The target is a DUF1858 domain-containing protein from Tumebacillus.

Target sequence: MIRKELTVGEVVQAYPEAIEVFDKHELTFCAGCYITLFSELEKAAGYAAVQDVDRMISDLQRLVERLERVRGAETGCDEHV

Starting minibinder sequence: PSSLVRRIRIHFREFIALAPHKSPKDRLRAIMIFIYMIERILATEEDEEDIRILTRMLRRLLRMRRQARRDVAEEEANN

In silico complex, binder last:
Amino acid sequence: MIRKELTVGEVVQAYPEAIEVFDKHELTFCAGCYITLFSELEKAAGYAAVQDVDRMISDLQRLVERLERVRGAETGCDEHV
Amino acid sequence: PSSLVRRIRIHFREFIALAPHKSPKDRLRAIMIFIYMIERILATEEDEEDIRILTRMLRRLLRMRRQARRDVAEEEANN
Repeated sequence: MIRKELTVGEVVQAYPEAIEVFDKHELTFCAGCYITLFSELEKAAGYAAVQDVDRMISDLQRLVERLERVRGAETGCDEHV
Repeated sequence: PSSLVRRIRIHFREFIALAPHKSPKDRLRAIMIFIYMIERILATEEDEEDIRILTRMLRRLLRMRRQARRDVAEEEANN
């Protein structure tokens, strides 16, 4: 579950695809030296002036749910129409 | 290369440029984040060009990690 208190670094090390979500919302995770990587999602979004932080969190949550479904499918083989 | 690998490469270049200006502890923390991220991608990556790019970045990060660990130990010994 993606919460505002997770750091940007924690998210990207577990889900590298999150970089594309951050770039979409104009949160470039290396632009602030290392500050963004070490900052909680809410604080980093504020520093980057992300227009809709709740939407960014929702996008991240959908991404994580999609990635976890694929990873579970590789072990469970239960995902089909 | 894939869009994700291209973006990571750009962020990696920025990280390399800033690394000399950071404390050893901060540098090591950021290095570990990049290592975990790259290893996560490599676990399922099949494109040979992307694997080559990621592996090169990983090798550099591993060298940087060894040096950063020495720098942290030296800093702690002096305190």

However plausible they look, all the structures and binding outcomes here are computed predictions, not measurements.

What is the effect of the binder replacements R29L, F34R and M37I on binding?

Result: Negative, and predicted to be strongly so. In the starting design, our baseline, these second-helix residues all meet the target: Arg29 at Phe38, Phe34 at Cys30, and Met37 across Val12, Pro16 and Ile19. The variant cannot be placed reliably on the target, perhaps partly because Arg34 brings charge to a nonpolar contact. The baseline stays.

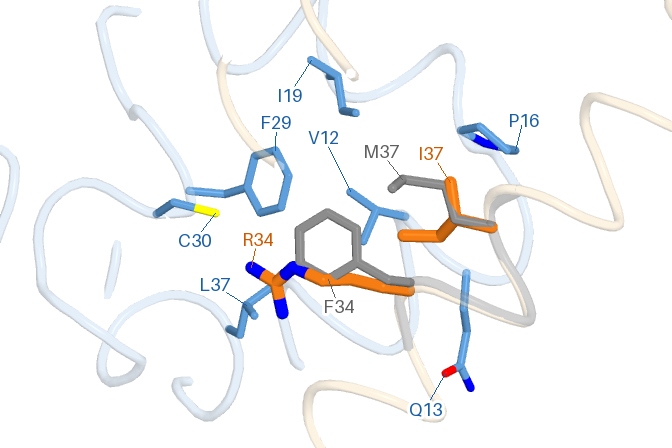
M37I and F34R are overlaid on the baseline pose, with old side chains gray, new ones orange, and target residues, including Val12, Pro16, Ile19 and Cys30, blue. In every panel, a dashed line is a polar contact in that particular model; some don't hold up in repeat predictions, and the text doesn't count them.

Can you explain what R7E, F15R and I41V do to binding?

Result: They severely impair predicted binding and are dropped. The binder's Arg7 lies against target Ile19 and forms a salt bridge with Asp23, while its Phe15 and Ile41 touch target Tyr34 and Pro16, respectively. No dependable pose emerges. Glutamate would plausibly repel Asp23, though this step cannot separate the three replacements.

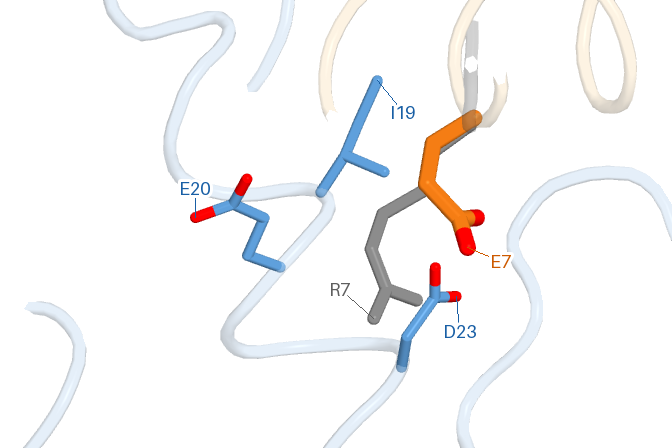
R7E is overlaid on the baseline pose beside target Ile19, Glu20 and Asp23.

Do R7H, I8M and E14L undermine the baseline or build on it?

Result: They undermine it badly in the prediction, so it stands. Binder Ile8 normally shares target Ile19 with Arg7, and binder Glu14 rests on target Cys30. The new contacts are uncertain, but histidine, shorter than arginine and mostly neutral, is unlikely to keep the salt bridge to Asp23.

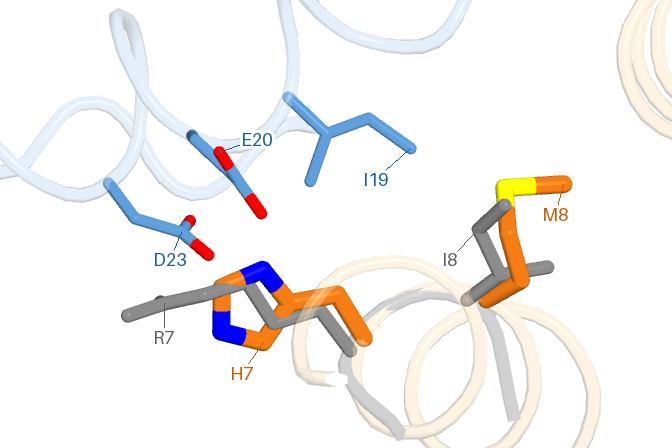
R7H and I8M are overlaid on the baseline pose near target Ile19, Glu20 and Asp23.

How would you summarise the consequence of R29I with M37I?

Result: Greatly reduced predicted binding, with no convincing pose and no change of baseline. As in the first step, the side chains facing target Phe38 and the Val12, Pro16 and Ile19 patch change together. Isoleucine branches near the backbone and may fit that patch less well than flexible methionine, but losing Arg29 could matter too.

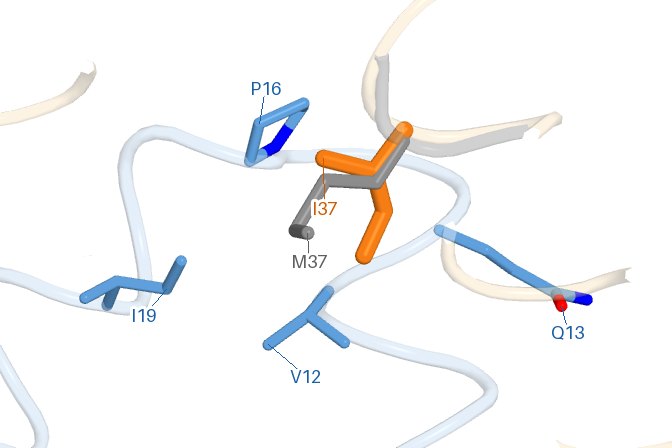
M37I is overlaid on the baseline pose against target Val12, Gln13, Pro16 and Ile19.

What effect do H11K, L18A and I33F have?

Result: Negative, by a wide computed margin, and none is kept. In the baseline, His11 contacts target Phe29 and Cys30, Leu18 meets target Cys33, and Ile33 nestles against target Gly9, Leu37 and Phe38. With the variant's position unresolved, we can only suspect that lysine and alanine give up packing or that phenylalanine crowds its site.

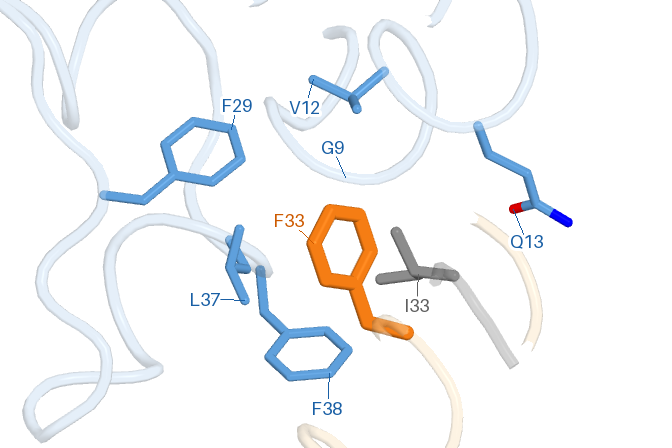
I33F is shown among target residues including Gly9, Leu37 and Phe38.

What does Y36N do to the binder's hold on the target?

Result: It greatly enhances predicted binding, and this variant becomes the baseline. Tyr36, on the binder's second helix, simply leans on target Gln13. Asn36 keeps that contact and adds a hydrogen bond, so a small amide seems the better partner for glutamine's own amide. Elsewhere, binder Leu18 picks up target Gly32.

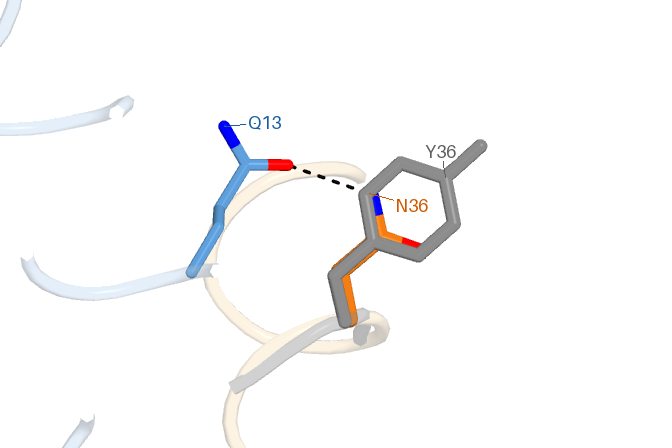
Y36N is shown beside target Gln13.

Do K22V and R40Y build on what the baseline does well, or undermine it?

Result: They are predicted to undermine it severely and are set aside. The binder's loop residue Lys22 lies on target Tyr34. Its Arg40 hydrogen-bonds to the target backbone at Gln13 and Ala14 and touches Ala14 and Pro16, despite the like charge of target Arg71 nearby. The variant has no trustworthy pose; short valine and rigid tyrosine may be unable to reproduce those contacts.

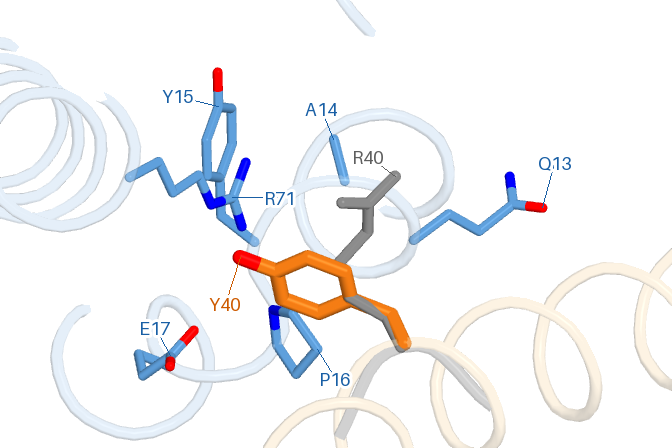
R40Y is overlaid on the baseline pose near target Gln13, Ala14, Pro16 and Arg71.

What, in short, is the consequence of H11A, L18T and I41Y?

Result: Sharply reduced predicted binding, so the baseline holds. There, His11 hydrogen-bonds to the backbone of target Phe29, Leu18 touches target Gly32, and Ile41 sits on target Pro16. Alanine cannot make that bond, and tyrosine may be too bulky beside the proline, but there is no reliable structure to check either explanation.

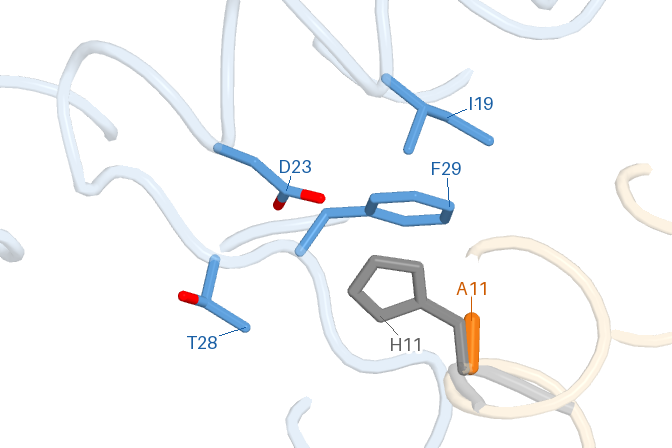
H11A is overlaid on the baseline pose near target Ile19, Asp23, Thr28 and Phe29.

Which word describes the effect of K22M with R40H?

Result: Positive. Predicted binding improves, and both enter the baseline. Met22 contacts target Ile35 in place of Tyr34, a natural nonpolar pairing. His40 keeps target Pro16 and the Gln13 backbone bond, gives up Ala14, and no longer sets a like charge beside Arg71. Either replacement could be responsible. The binder's first helix also adjusts: His11 shifts its hydrogen bond to target Asp23, Leu18 moves from target Gly32 to Cys30, and Phe15 leaves target Ala31.

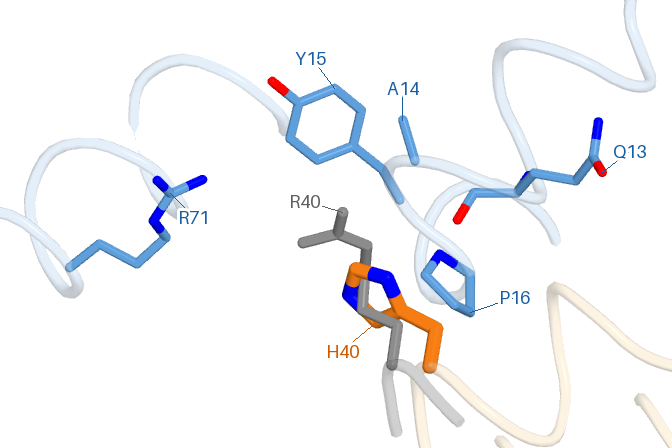
R40H is shown near target Gln13, Ala14, Pro16 and Arg71.

Can you say what M32Q, I38V and H40R do to binding?

Result: They impair predicted binding and are not retained. Arg40 still touches target Pro16, but loses histidine's backbone bond and brings positive charge back near Arg71. Binder Met22 slips from target Ile35 to Tyr34, while binder Leu18 and Ala30 lose target Cys30 and Phe38. Before and after, position 32 only grazes target Gln13 and position 38 has no lasting contact, so any effect of theirs is probably indirect.

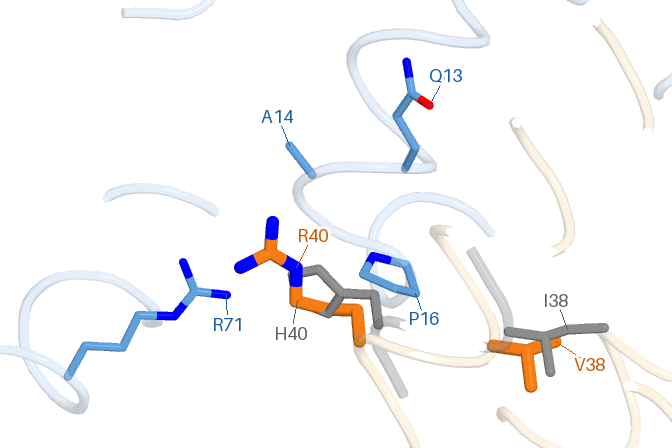
H40R and I38V are shown with target Gln13, Ala14, Pro16 and Arg71.

Does M37F undermine the baseline's strengths or add to them?

Result: It undermines them, with a large predicted loss, so Met37 stays. Methionine spans target Val12, Pro16 and Ile19, whereas the phenylalanine variant finds no credible pose. Because this replacement comes alone, it suggests that being hydrophobic is not enough: the patch seems to suit a slender, flexible chain better than a rigid ring.

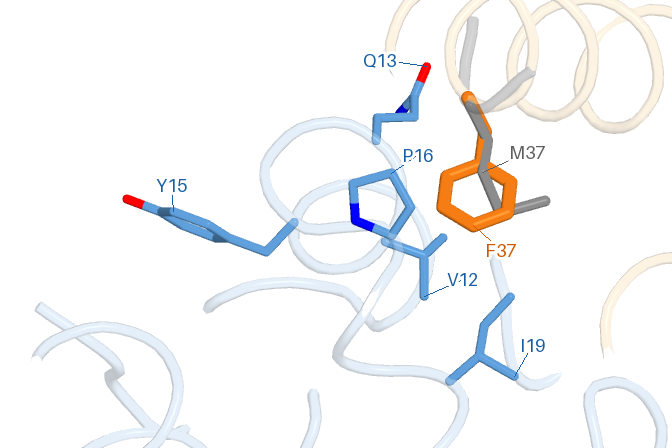
M37F is overlaid on the baseline pose against target Val12, Pro16 and Ile19.

How would you sum up I10R, H40R and I41V?

Result: Enhanced predicted binding, and all three join the baseline. Ile10 has no consistent partner, but Arg10 forms a salt bridge with target Asp23, already engaged by binder Arg7 and His11. Arg40 moves the backbone bond from target Gln13 to Ala14 and again sits near Arg71. Val41 keeps target Pro16, while binder Ile8 loses target Ile19. The new salt bridge is a likely contributor, though not isolated, and H40R has now accompanied both a loss and a gain.

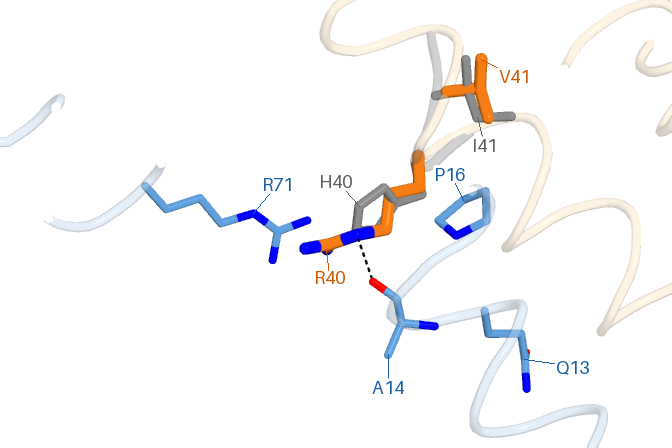
H40R and I41V are shown with target Gln13, Ala14, Pro16 and Arg71.

What is the effect of H11L, M32Q and T44E?

Result: Negative, as computed, and the baseline is unchanged. Leu11 keeps target Phe29 and adds Ile19, but cannot make histidine's hydrogen bond to Asp23. Where Thr44 has no regular contact, Glu44 pairs with target Arg71 yet approaches the negative Glu17. Position 32 remains marginal, and binder Leu18, Met22 and Asp26 change or lose partners. The missing bond and the repulsion may outweigh the new salt bridge.

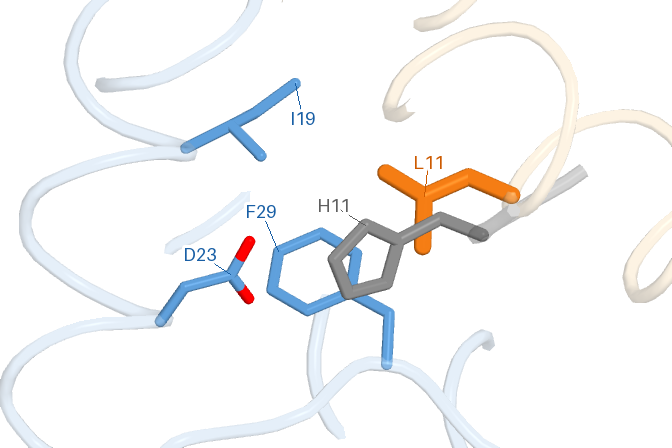
H11L is shown with target Ile19, Asp23 and Phe29.

What do R7E, F34R and R40N do to binding?

Result: They drastically impair modelled binding and are discarded. At stake are the salt bridge from Arg7 to target Asp23, the packing of Phe34 against target Phe29, and the backbone bond from Arg40 to target Ala14. No clear pose remains. R7E and F34R each appear in earlier heavy losses, consistent with unsuitable charges at both sites.

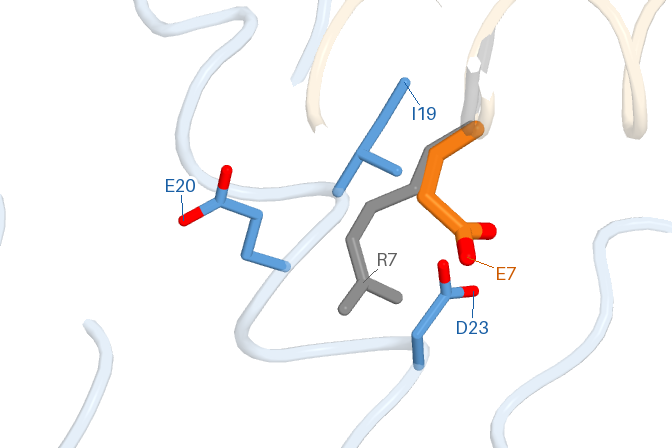
R7E is overlaid on the baseline pose near target Ile19, Glu20 and Asp23.

Do A30I, M32Q and I33F build on the baseline or undercut it?

Result: They undercut it heavily in the prediction, and it stays. Ile30 adds target Ala31 to the Phe38 contact, and Gln32 drifts off target Gln13. Phe33 gains target Val12 and Phe29 but loses Phe38. Despite further gains, including a hydrogen bond from binder Ser3 to target Glu20, the binder's Arg7, Leu18 and Met22 lose packing against target Asp23, Cys30 and Ile35, respectively. The larger side chains may shift the overall fit, though the contacts alone do not explain so large a drop.

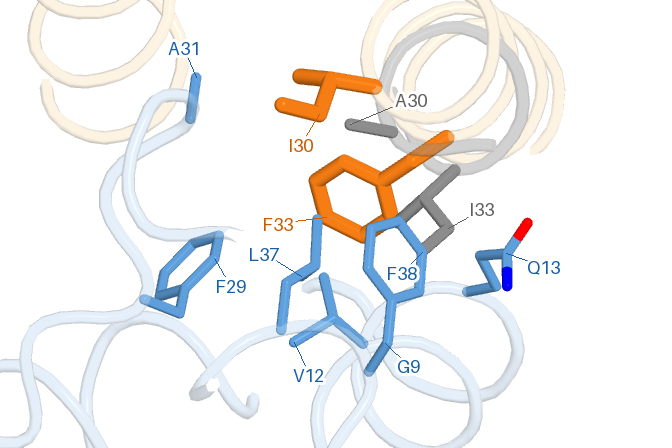
I33F and A30I are shown among target Gly9, Val12, Phe29, Ala31, Leu37 and Phe38.

Briefly, what is the consequence of S3R, L4R and I33Q?

Result: Much reduced predicted binding, so none carries forward. Binder Ser3 only brushes target Glu20, and Leu4 rests on target Pro16 and Glu17, while Ile33 covers target Gly9, Gln13, Leu37 and Phe38. The variant's placement is uncertain. Arginines might seem suited to the nearby acids, but making two nonpolar packing residues polar probably costs more.

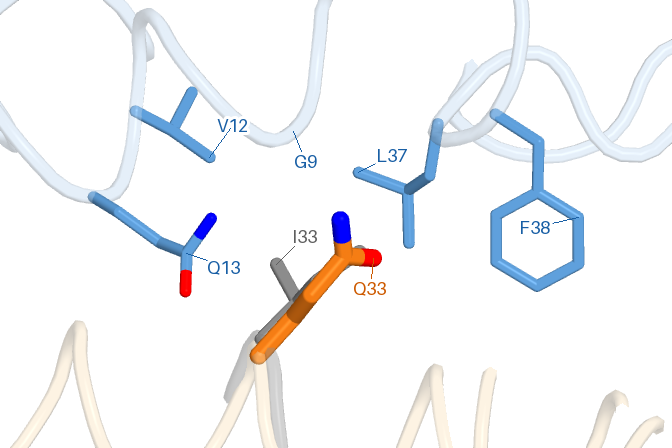
I33Q is overlaid on the baseline pose among target Gly9, Gln13, Leu37 and Phe38.

What verdict captures the effect of L4Y with A30T?

Result: Negative, with a steep predicted decline, and the baseline remains. Leu4 against target Pro16 and Glu17, and Ala30 against target Phe38, both give way to larger side chains bearing hydroxyl groups. Crowding is a reasonable guess, but no well-defined pose is available to confirm it.

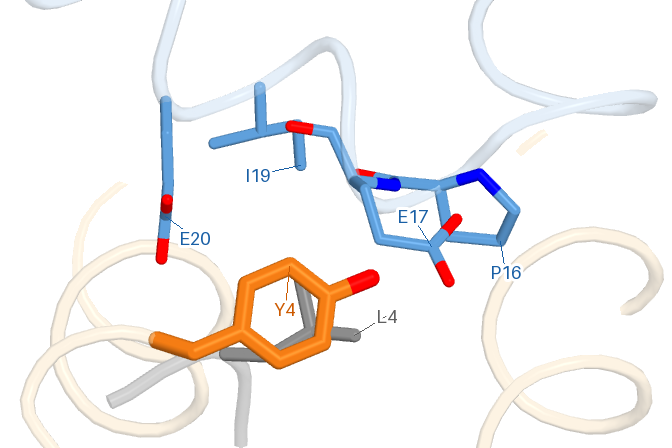
L4Y is shown with target Pro16, Glu17, Ile19 and Glu20.

The best design of the series is this baseline, predicted to bind far better than the start. It carries I10R, K22M, Y36N and I41V, with position 40 back at arginine.

Final sequence: PSSLVRRIRRHFREFIALAPHMSPKDRLRAIMIFINMIERVLATEEDEEDIRILTRMLRRLLRMRRQARRDVAEEEANN

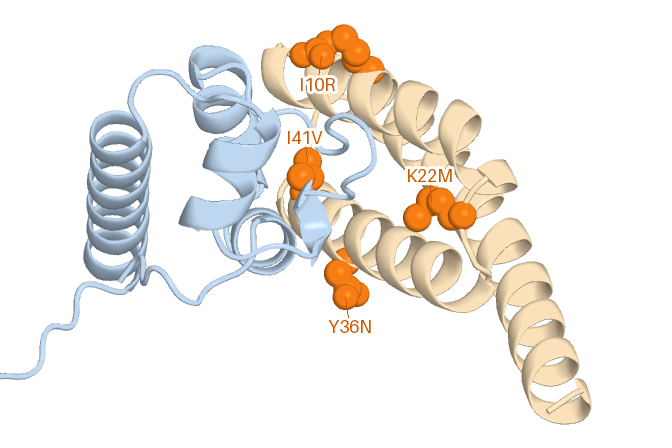
The whole final complex is shown with the target pale blue, the binder pale orange, and side chains that differ from the start as orange spheres.

So what does this target want from a binder? On the binder's first helix, the predictions favor positive charges and hydrogen bonding around target Asp23, supplied by Arg7, Arg10 and His11. Nonpolar contacts flank them: Leu4 on target Pro16, Leu18 on target Cys30, and the loop's Met22 on target Ile35.

On the second helix, they favor a closely fitted hydrophobic face: small Ala30 against target Phe38, Ile33 against target Gly9, Leu37 and Phe38, aromatic Phe34 against target Phe29, and flexible Met37 across target Val12, Pro16 and Ile19, with compact Val41 alongside. At the polar edge, they favor asparagine at 36 for target Gln13, and arginine or histidine at 40 to hydrogen-bond to the target backbone.

The firmest lessons come from single replacements: asparagine over tyrosine at 36, and methionine over phenylalanine at 37. More tentatively, since these changes come in groups, the predictions argue against negative charge at 7, losing histidine at 11, extra bulk at 4, 30 or 33, and polar or charged side chains at 33 and 34.